# Editing a minibinder against a MazF family transcriptional regulator

The target is a MazF family transcriptional regulator from Gammaproteobacteria: MGALTTGQVVVLPFPFSDLTQNKSRPALLLANAERGDWVACQITSRAYTDIRAIEINNDNFIDGSLHCVSYARVGKLFTAHESLFSGIVGKLGEEKLNEIKSAVISLLQNTNDTSL

The starting binder is: NIVDALFASYTAFYEKYYGSINKKEMKKIFKRLFKKYLSSSEIKKGELSADEVLNQFKKMHKEFTEEIIKLLKKQ

This is the structural model for those sequences.
Amino acid sequence: MGALTTGQVVVLPFPFSDLTQNKSRPALLLANAERGDWVACQITSRAYTDIRAIEINNDNFIDGSLHCVSYARVGKLFTAHESLFSGIVGKLGEEKLNEIKSAVISLLQNTNDTSL
Amino acid sequence: NIVDALFASYTAFYEKYYGSINKKEMKKIFKRLFKKYLSSSEIKKGELSADEVLNQFKKMHKEFTEEIIKLLKKQ
């Protein structure tokens, strides 16, 4: 695997989705978390009722692409070690990446309700 | 609930790496560290840039992993 940077879209197996299958799914790299770990968010082709999903289309890539319009699910943040990554499919441009990062901040700013 | 959803998403890979983990204890650790790093007044007031907020997530990840390793040693 070549050098990884924020804004890249990688593919890795996702164990927590409603499926027990070893399906590989894309994820957007948001931050290097040391020792090969990365903070990332899930990318899906299905936004359904996720009001926090941020649309990604092919024009948003400066390198590579996904096959269809996709969605960064900023409510689905996780960390994963880079050894799980089976490939890099592309990299988002700075404008879309910053839009997604700003949505993560907004999510965190809205967690001050009684559930905390 | 946003924090519960983040817990589920954030911790999805820990069982793959470490095997069976007491989810009640893992959630207690997660909520404490989330409050410490990601529910701060600086974040609420918009005083941190996006990269600074993500750096807080990185710090939380490091400490969370250390706490999970301690939890597993007690088993």

No experiment stands behind the structures or binding outcomes that follow; all are computed predictions.

## K62M

Binder K62, on helix 4, only grazes target E34. What affinity change is expected for K62M? None to speak of. The methionine brushes target A33 and E34, probably too lightly to matter. The parent sequence, our best design so far, changes only when a mutant beats it, so K62 stays.

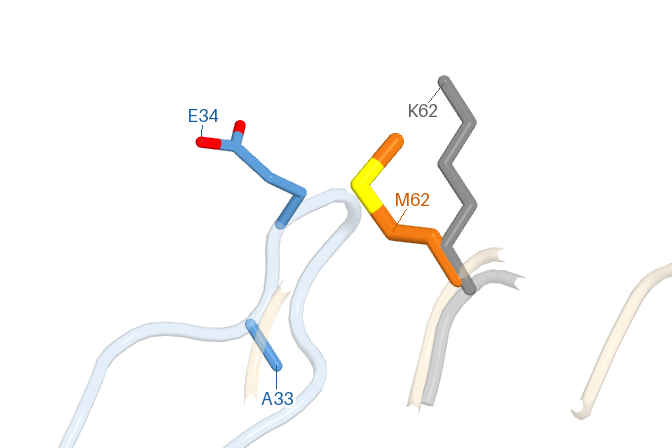
K62M near target A33 and E34, with the old side chain gray, the new one orange and target residues blue. The close-ups each come from a single predicted structure, whose polar contacts are dashed; the text follows the consensus of the predictions, so the two can differ.

## Y10F

On helix 1, binder Y10 rests against target F78 and T79 and shares a backbone hydrogen bond with L77. What does Y10F do to predicted affinity? It raises it, and F10 joins the parent sequence. The backbone bond and T79 contact survive, while binder F13 gains target F14. Shedding the hydroxyl may help the helix settle against this nonpolar surface.

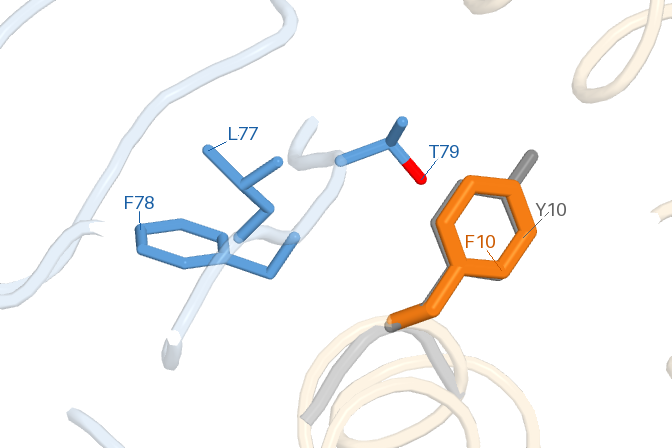
Y10F beside target L77, F78 and T79.

## Y14H/K45N

Binder Y14 and K45 lightly touch target T79 and Q109, respectively. Does Y14H/K45N compromise modelled recognition of the target? Yes, and the mutant is dropped. H14 still skims T79, N45 has no lasting contact, and binder I2 leaves target R52. These small shifts do not clearly explain the loss.

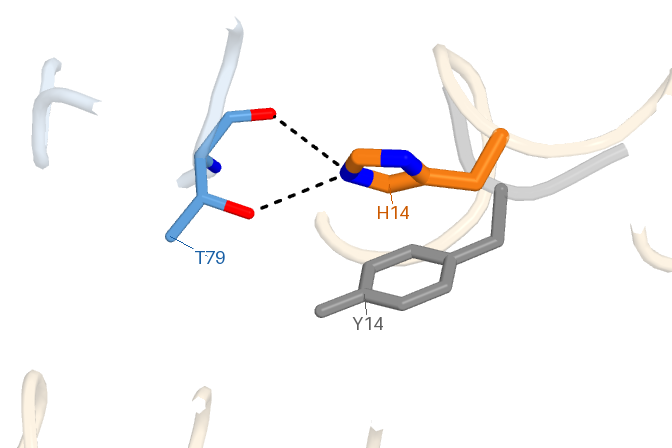
Y14H beside target T79.

## K62R

In the parent sequence, binder K62 now has no steady partner. How does K62R affect the computed favourability of binding? It goes down, so lysine stays. The arginine does form a salt bridge with target E34, but an exposed ion pair may not repay the cost of displacing water and immobilising a long side chain.

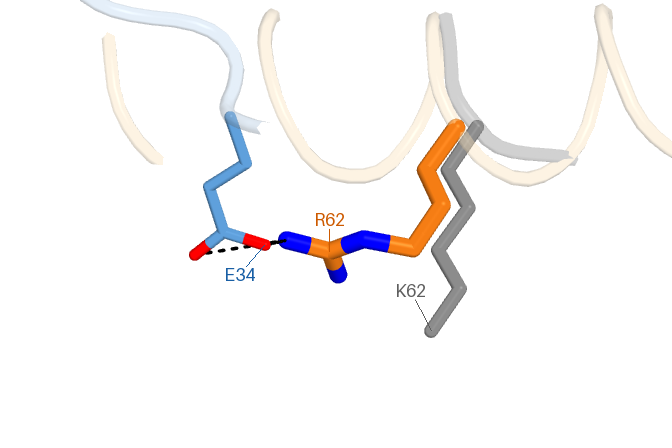
K62R beside target E34.

## L6A/F34L/L48E

Binder L6 lies against target L77 and L107, binder F34 against target L108, T111 and L116, and binder L48 just reaches target I105. What affinity change should we expect from L6A/F34L/L48E? A large decrease, and no reliable bound arrangement emerges. Shrinking two hydrophobic contact residues is a plausible cause, though no edit can be singled out.

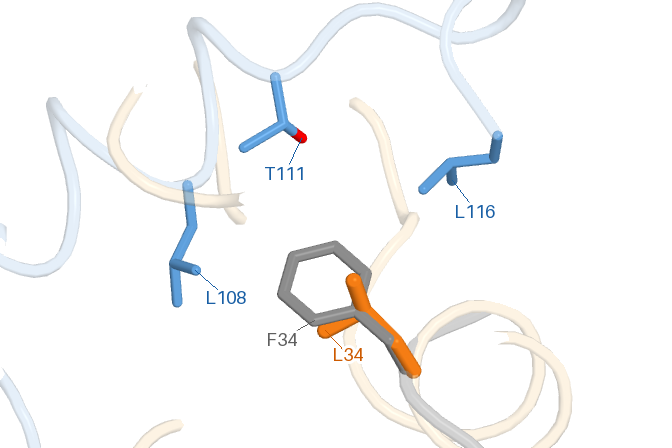
F34L laid onto the parent's pose, with target L108, T111 and L116.

## I68L

Binder I68, on helix 4, makes no lasting target contact. It may seem a basic question, but what does I68L do to predicted affinity? It reduces it. Leucine also stays clear of the target, while binder K58 loses target A31. Any effect is presumably indirect, perhaps through the binder's own packing.

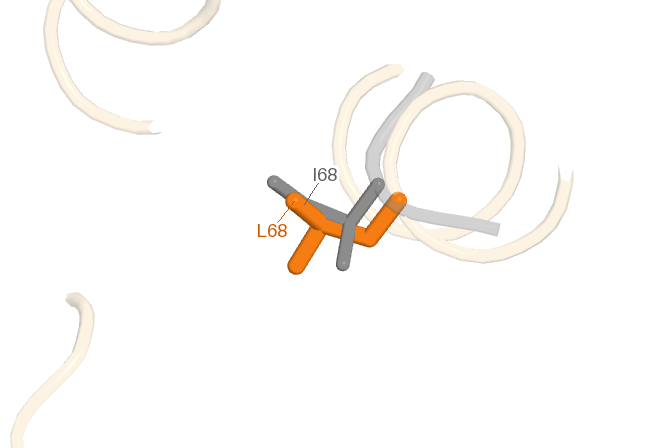
I68L, with no target residue close enough to draw.

## F13L/F34L

Binder F13 nestles among target L12, F14, P15, F78, A80 and L84, while binder F34 covers target L108, T111 and L116. Does F13L/F34L compromise predicted recognition? Yes, severely, and the binder can no longer be placed with confidence. Leucine probably cannot fill the space of one or both rings.

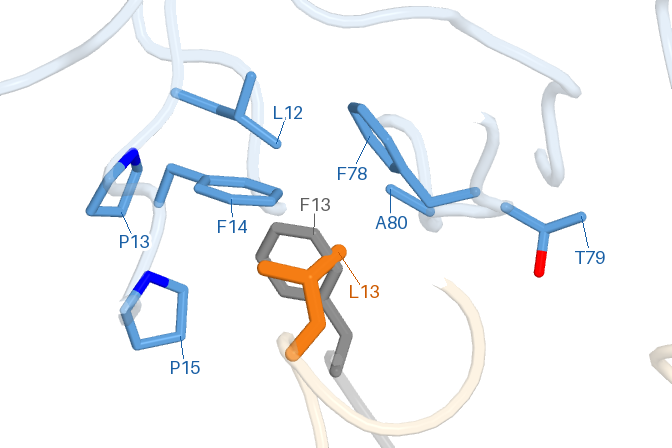
F13L among target L12, P13, F14, P15, F78, T79 and A80.

## S9Q/V53F/L54W

Binder S9 touches target K76 and hydrogen-bonds to the L77 backbone. Binder V53 meets target I105, and binder L54 meets target L30 and K101. How does the computed favourability of binding respond to S9Q/V53F/L54W? It falls.

Q9 bonds to the backbone of target G75 instead, F53 adds target L108, and W54 adds target A31, V104 and I105. Meanwhile binder L6 loses target L107, and binder F10 trades target T79 for packing against L77. The added bulk may shift helix 1 from its seat.

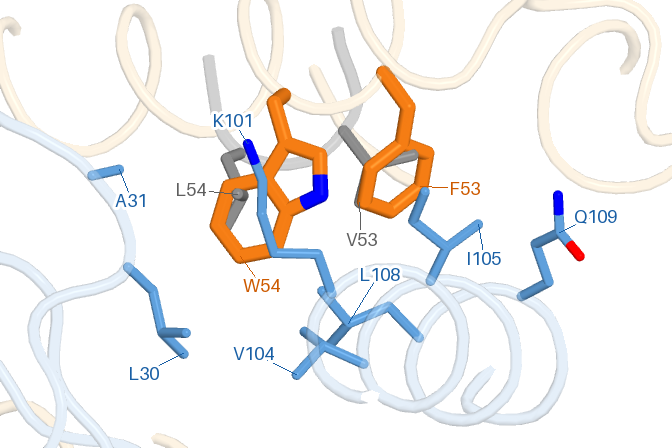
L54W and V53F with target L30, A31, K101, V104, I105, L108 and Q109.

## L54R

Binder L54 leans on target L30 and K101. What is the expected affinity change for L54R? A steep decrease, with no dependable model of the complex. The edit probably forces a positive charge into a partly nonpolar site, right beside the target's lysine.

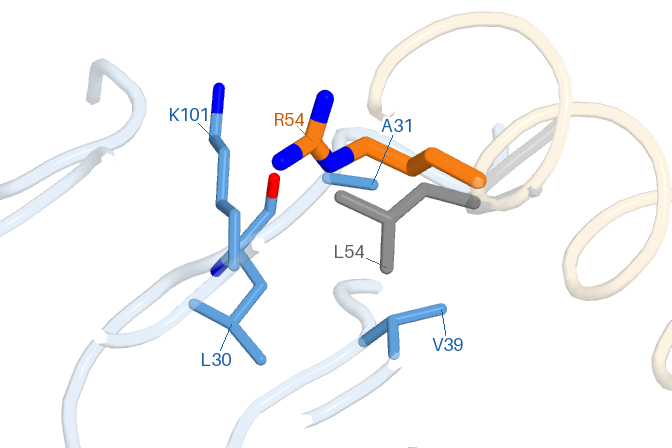
L54R laid onto the parent's pose, with target L30, A31, V39 and K101.

## F13I

Binder F13 occupies the hydrophobic patch around target L12, P15 and F78. What does F13I do to modelled affinity? It lowers it. Isoleucine retains only target F14 and L84, which suggests that being hydrophobic is not enough here: the site suits the reach and flat face of a ring.

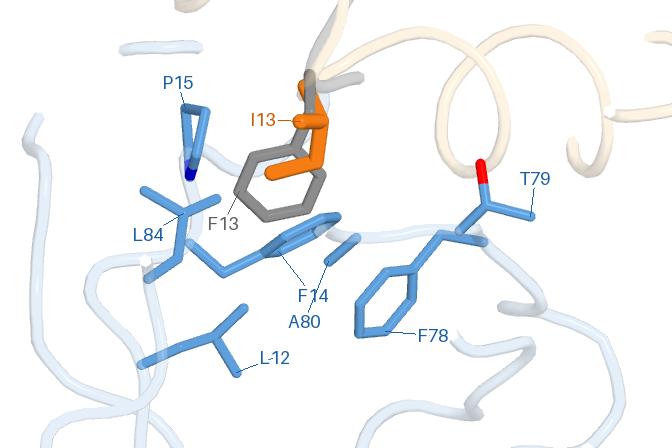
F13I among target L12, F14, P15, F78, T79, A80 and L84.

## D51L

Binder D51, on helix 4, forms a salt bridge with target K101. Is D51L predicted to compromise recognition? Yes, badly. Leucine finds no steady partner, and new contacts elsewhere with target D113 and L116 do not compensate. Losing the negative charge beside K101 is the likely cause.

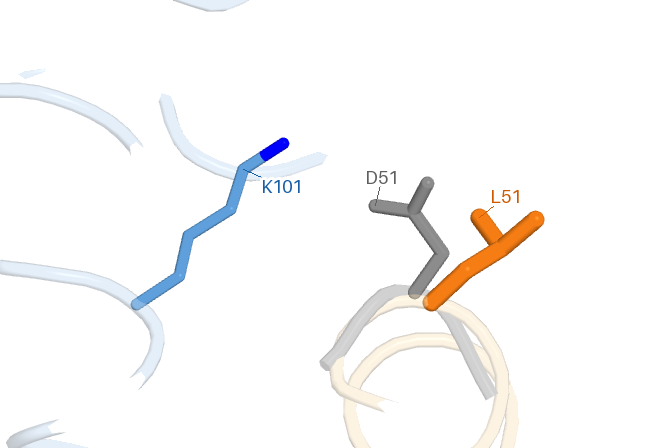
D51L beside target K101.

## K16P/G46E

Binder K16, in helix 1, rests on target L84, and the binder's loop residue G46 grazes target Q109. What happens to the computed favourability of binding with K16P/G46E? It drops sharply, leaving the bound position uncertain. Proline may disrupt the helix, or the loop may need glycine's flexibility; this mutant cannot tell us which.

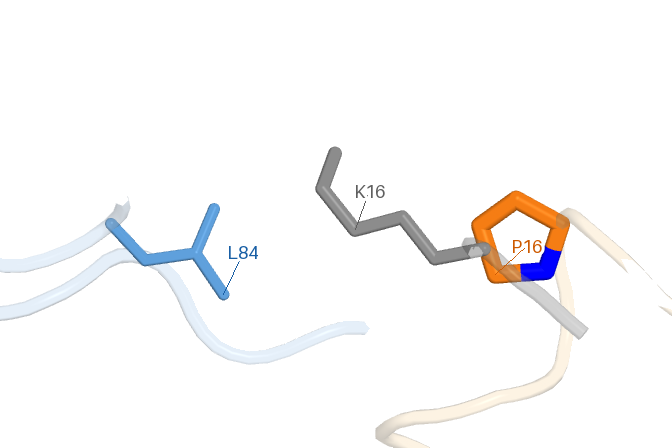
K16P laid onto the parent's pose, with target L84.

## Y17R/L72Q

Binder Y17 touches target H81 and L84 and hydrogen-bonds to the H81 backbone, while binder L72 has no steady target contact. What affinity change is expected for Y17R/L72Q? An increase, and both edits enter the parent sequence. R17 stays against H81 and forms a salt bridge with target D37. That pairing is an attractive explanation, although a contribution from Q72 cannot be excluded.

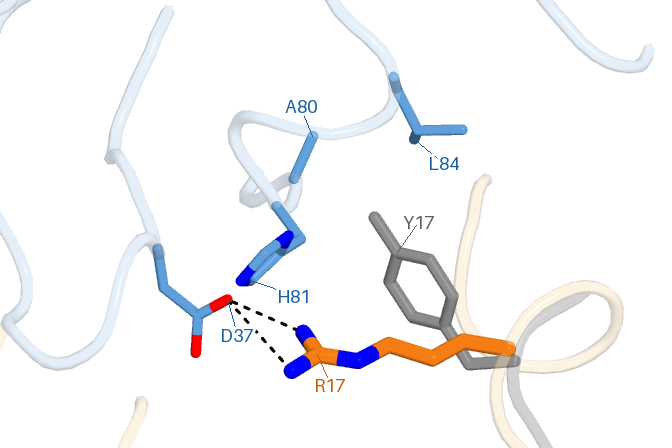
Y17R with target D37, A80, H81 and L84.

## A50D

Binder A50 sits against target K101 and I105. What does A50D do to predicted affinity? It reduces it, and the mutant is set aside. Aspartate keeps I105 and hydrogen-bonds to target S102, but gives up K101. Binder L6 also loses target L107, and binder L38 and K44 lose contacts with target L108. In this background, the new bond may not cover those losses.

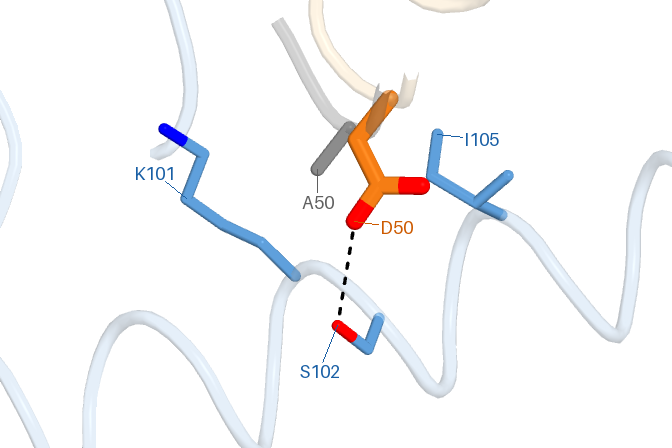
A50D with target K101, S102 and I105.

## S9Y/R17N

Binder S9 bonds to the backbone of target L77, and binder R17 pairs with target D37. Does S9Y/R17N compromise modelled recognition? Yes, greatly. Y9 lies against target F16 and K76 without serine's hydrogen bond, N17 loses the salt bridge, and binder F10 loses its backbone bond to target L77. Helix 1 seems to loosen at several points together.

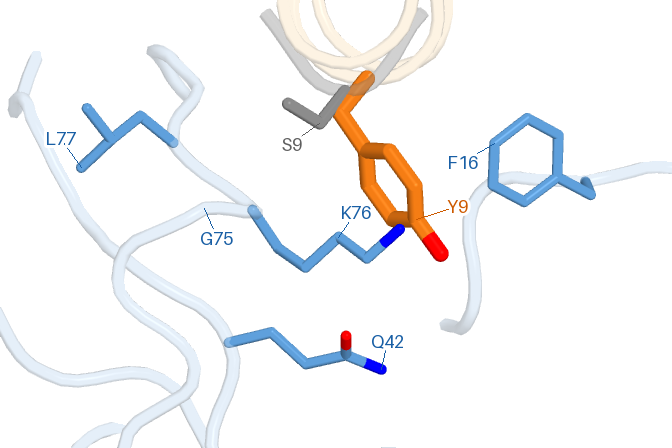
S9Y with target F16, Q42, G75, K76 and L77.

## S9N/F10I/K44A

Binder S9 and F10 both hydrogen-bond to target L77, and binder K44 does so to target L108 and T111. How does S9N/F10I/K44A affect the predicted favourability of binding? It goes far down. N9 switches to the backbone of target G75, I10 only skims the target strand from L77 to T79, and A44 has no lasting contact. Losing hydrogen bonds in two regions probably contributes, but the blame cannot be apportioned.

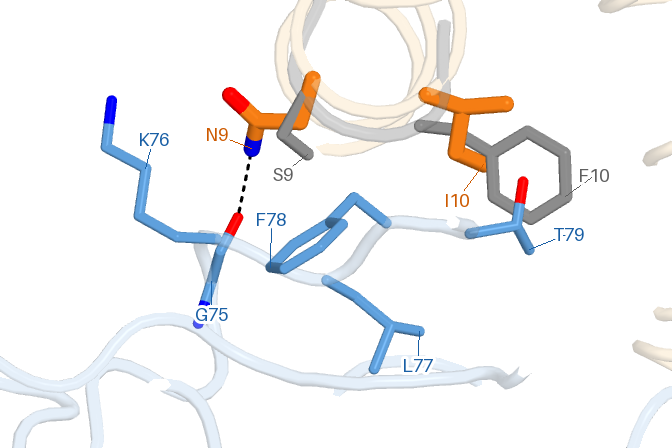
S9N and F10I along target G75, K76, L77, F78 and T79.

## L6I/L54K/K58R

Binder L6 contacts target L77 and L107, binder L54 contacts target L30 and K101, and binder K58 lies along target A31 to A33, bonding to the N32 backbone. What is the expected affinity change for L6I/L54K/K58R? A large decrease, without a trustworthy bound structure. The resemblance to L54R casts suspicion on the charge at position 54, though the other edits may add to the damage.

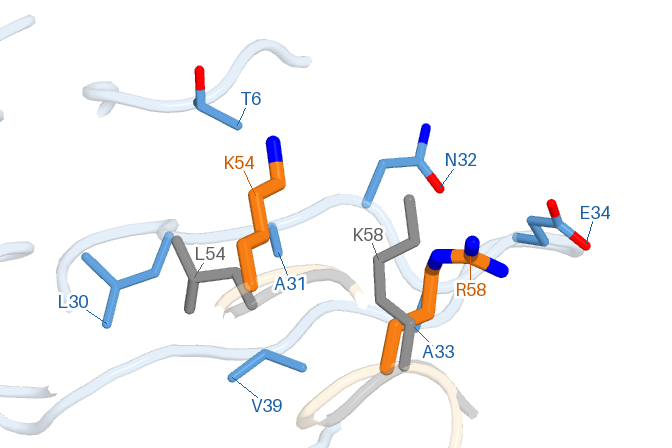
L54K and K58R laid onto the parent's pose, with target T6, L30, A31, N32, A33, E34 and V39.

## S49L/L54K

Binder S49, in a loop, brushes target I105, while binder L54 sits against target L30 and K101. What does S49L/L54K do to computed affinity? It cuts it heavily, and no convincing placement is found. Every mutant with a positive charge at position 54 has behaved this way, suggesting that the site needs a nonpolar residue.

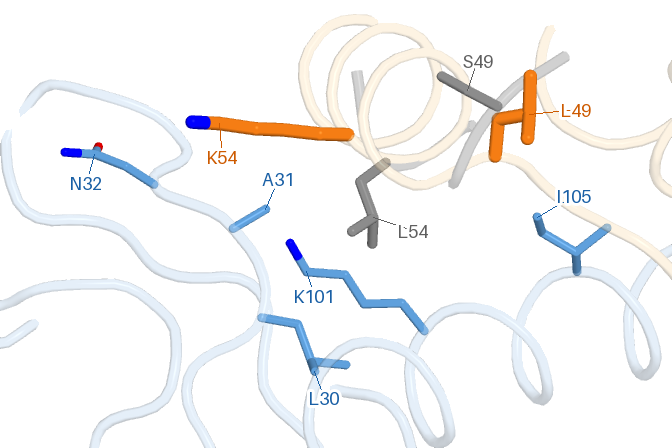
L54K and S49L laid onto the parent's pose, with target L30, A31, N32, K101 and I105.

## A12L/A50D/F57L

Binder A12 just reaches target P15 and F16, binder A50 meets target K101 and I105, and binder F57 presses on target L77, V104 and L108. Does A12L/A50D/F57L compromise predicted recognition? No, recognition improves, and all three edits are kept.

Binder L12 now rests on target F14 and P15, D50 bonds to target S102, and L57 settles against target V39. Because A50D alone was unfavourable, the gain presumably comes from fuller packing at position 12, a better fit at position 57, or the combination.

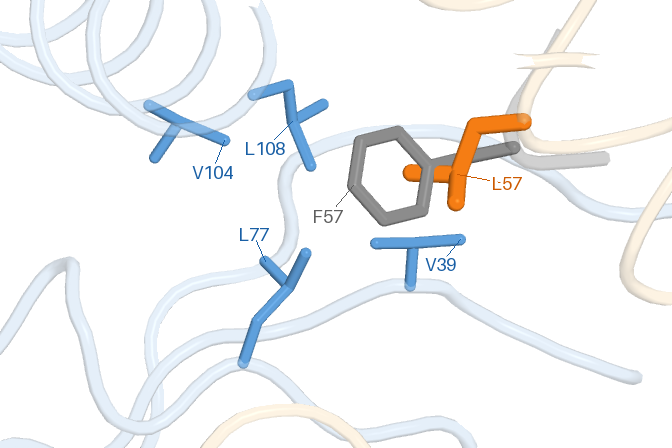
F57L with target V39, L77, V104 and L108.

## What this target wants from a binder

The best design carries Y10F/A12L/Y17R/A50D/F57L/L72Q and is predicted to bind far better than the starting one.

Its sequence is: NIVDALFASFTLFYEKRYGSINKKEMKKIFKRLFKKYLSSSEIKKGELSDDEVLNQLKKMHKEFTEEIIKLQKKQ

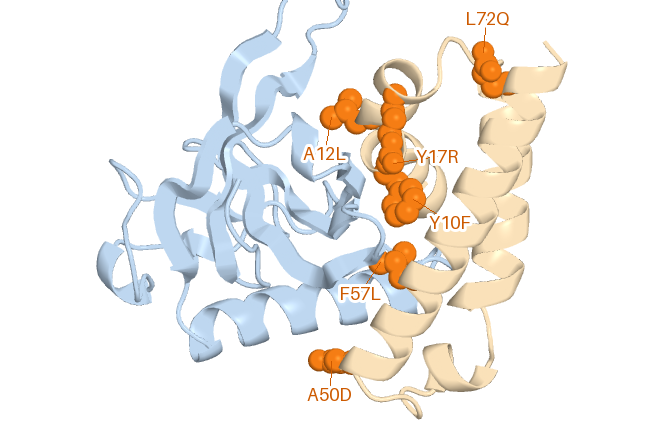
The final complex, with the target pale blue, the binder pale orange and side chains that differ from the start as orange spheres.

The predictions favour an interface carried mainly by binder helices 1 and 4. On helix 1, they favour a small hydrogen-bonding serine at 9 and phenylalanine at 10, both holding the backbone of target L77, and an aromatic ring at 13 in the patch around target F78. Leucine at 12 against target F14 and P15, and arginine at 17 opposite target D37, also fit, though each arrived with other edits.

On helix 4, they favour leucine at 54 and accommodate it at 57, facing target I105 and V39 in the final model. Aspartate at 51 is strongly preferred to leucine, although its salt bridge is not among the final contacts. On helix 2, binder F34 covers target L108 and T111 and looks worth keeping, though it was never changed alone.

The predictions disfavour positive charge at binder position 54 and aliphatic replacements at 13. Combined edits also caution against larger residues at 9 and proline in helix 1. An added contact is not enough in itself: K62R and A50D each gain a polar interaction, yet each alone lowers predicted affinity.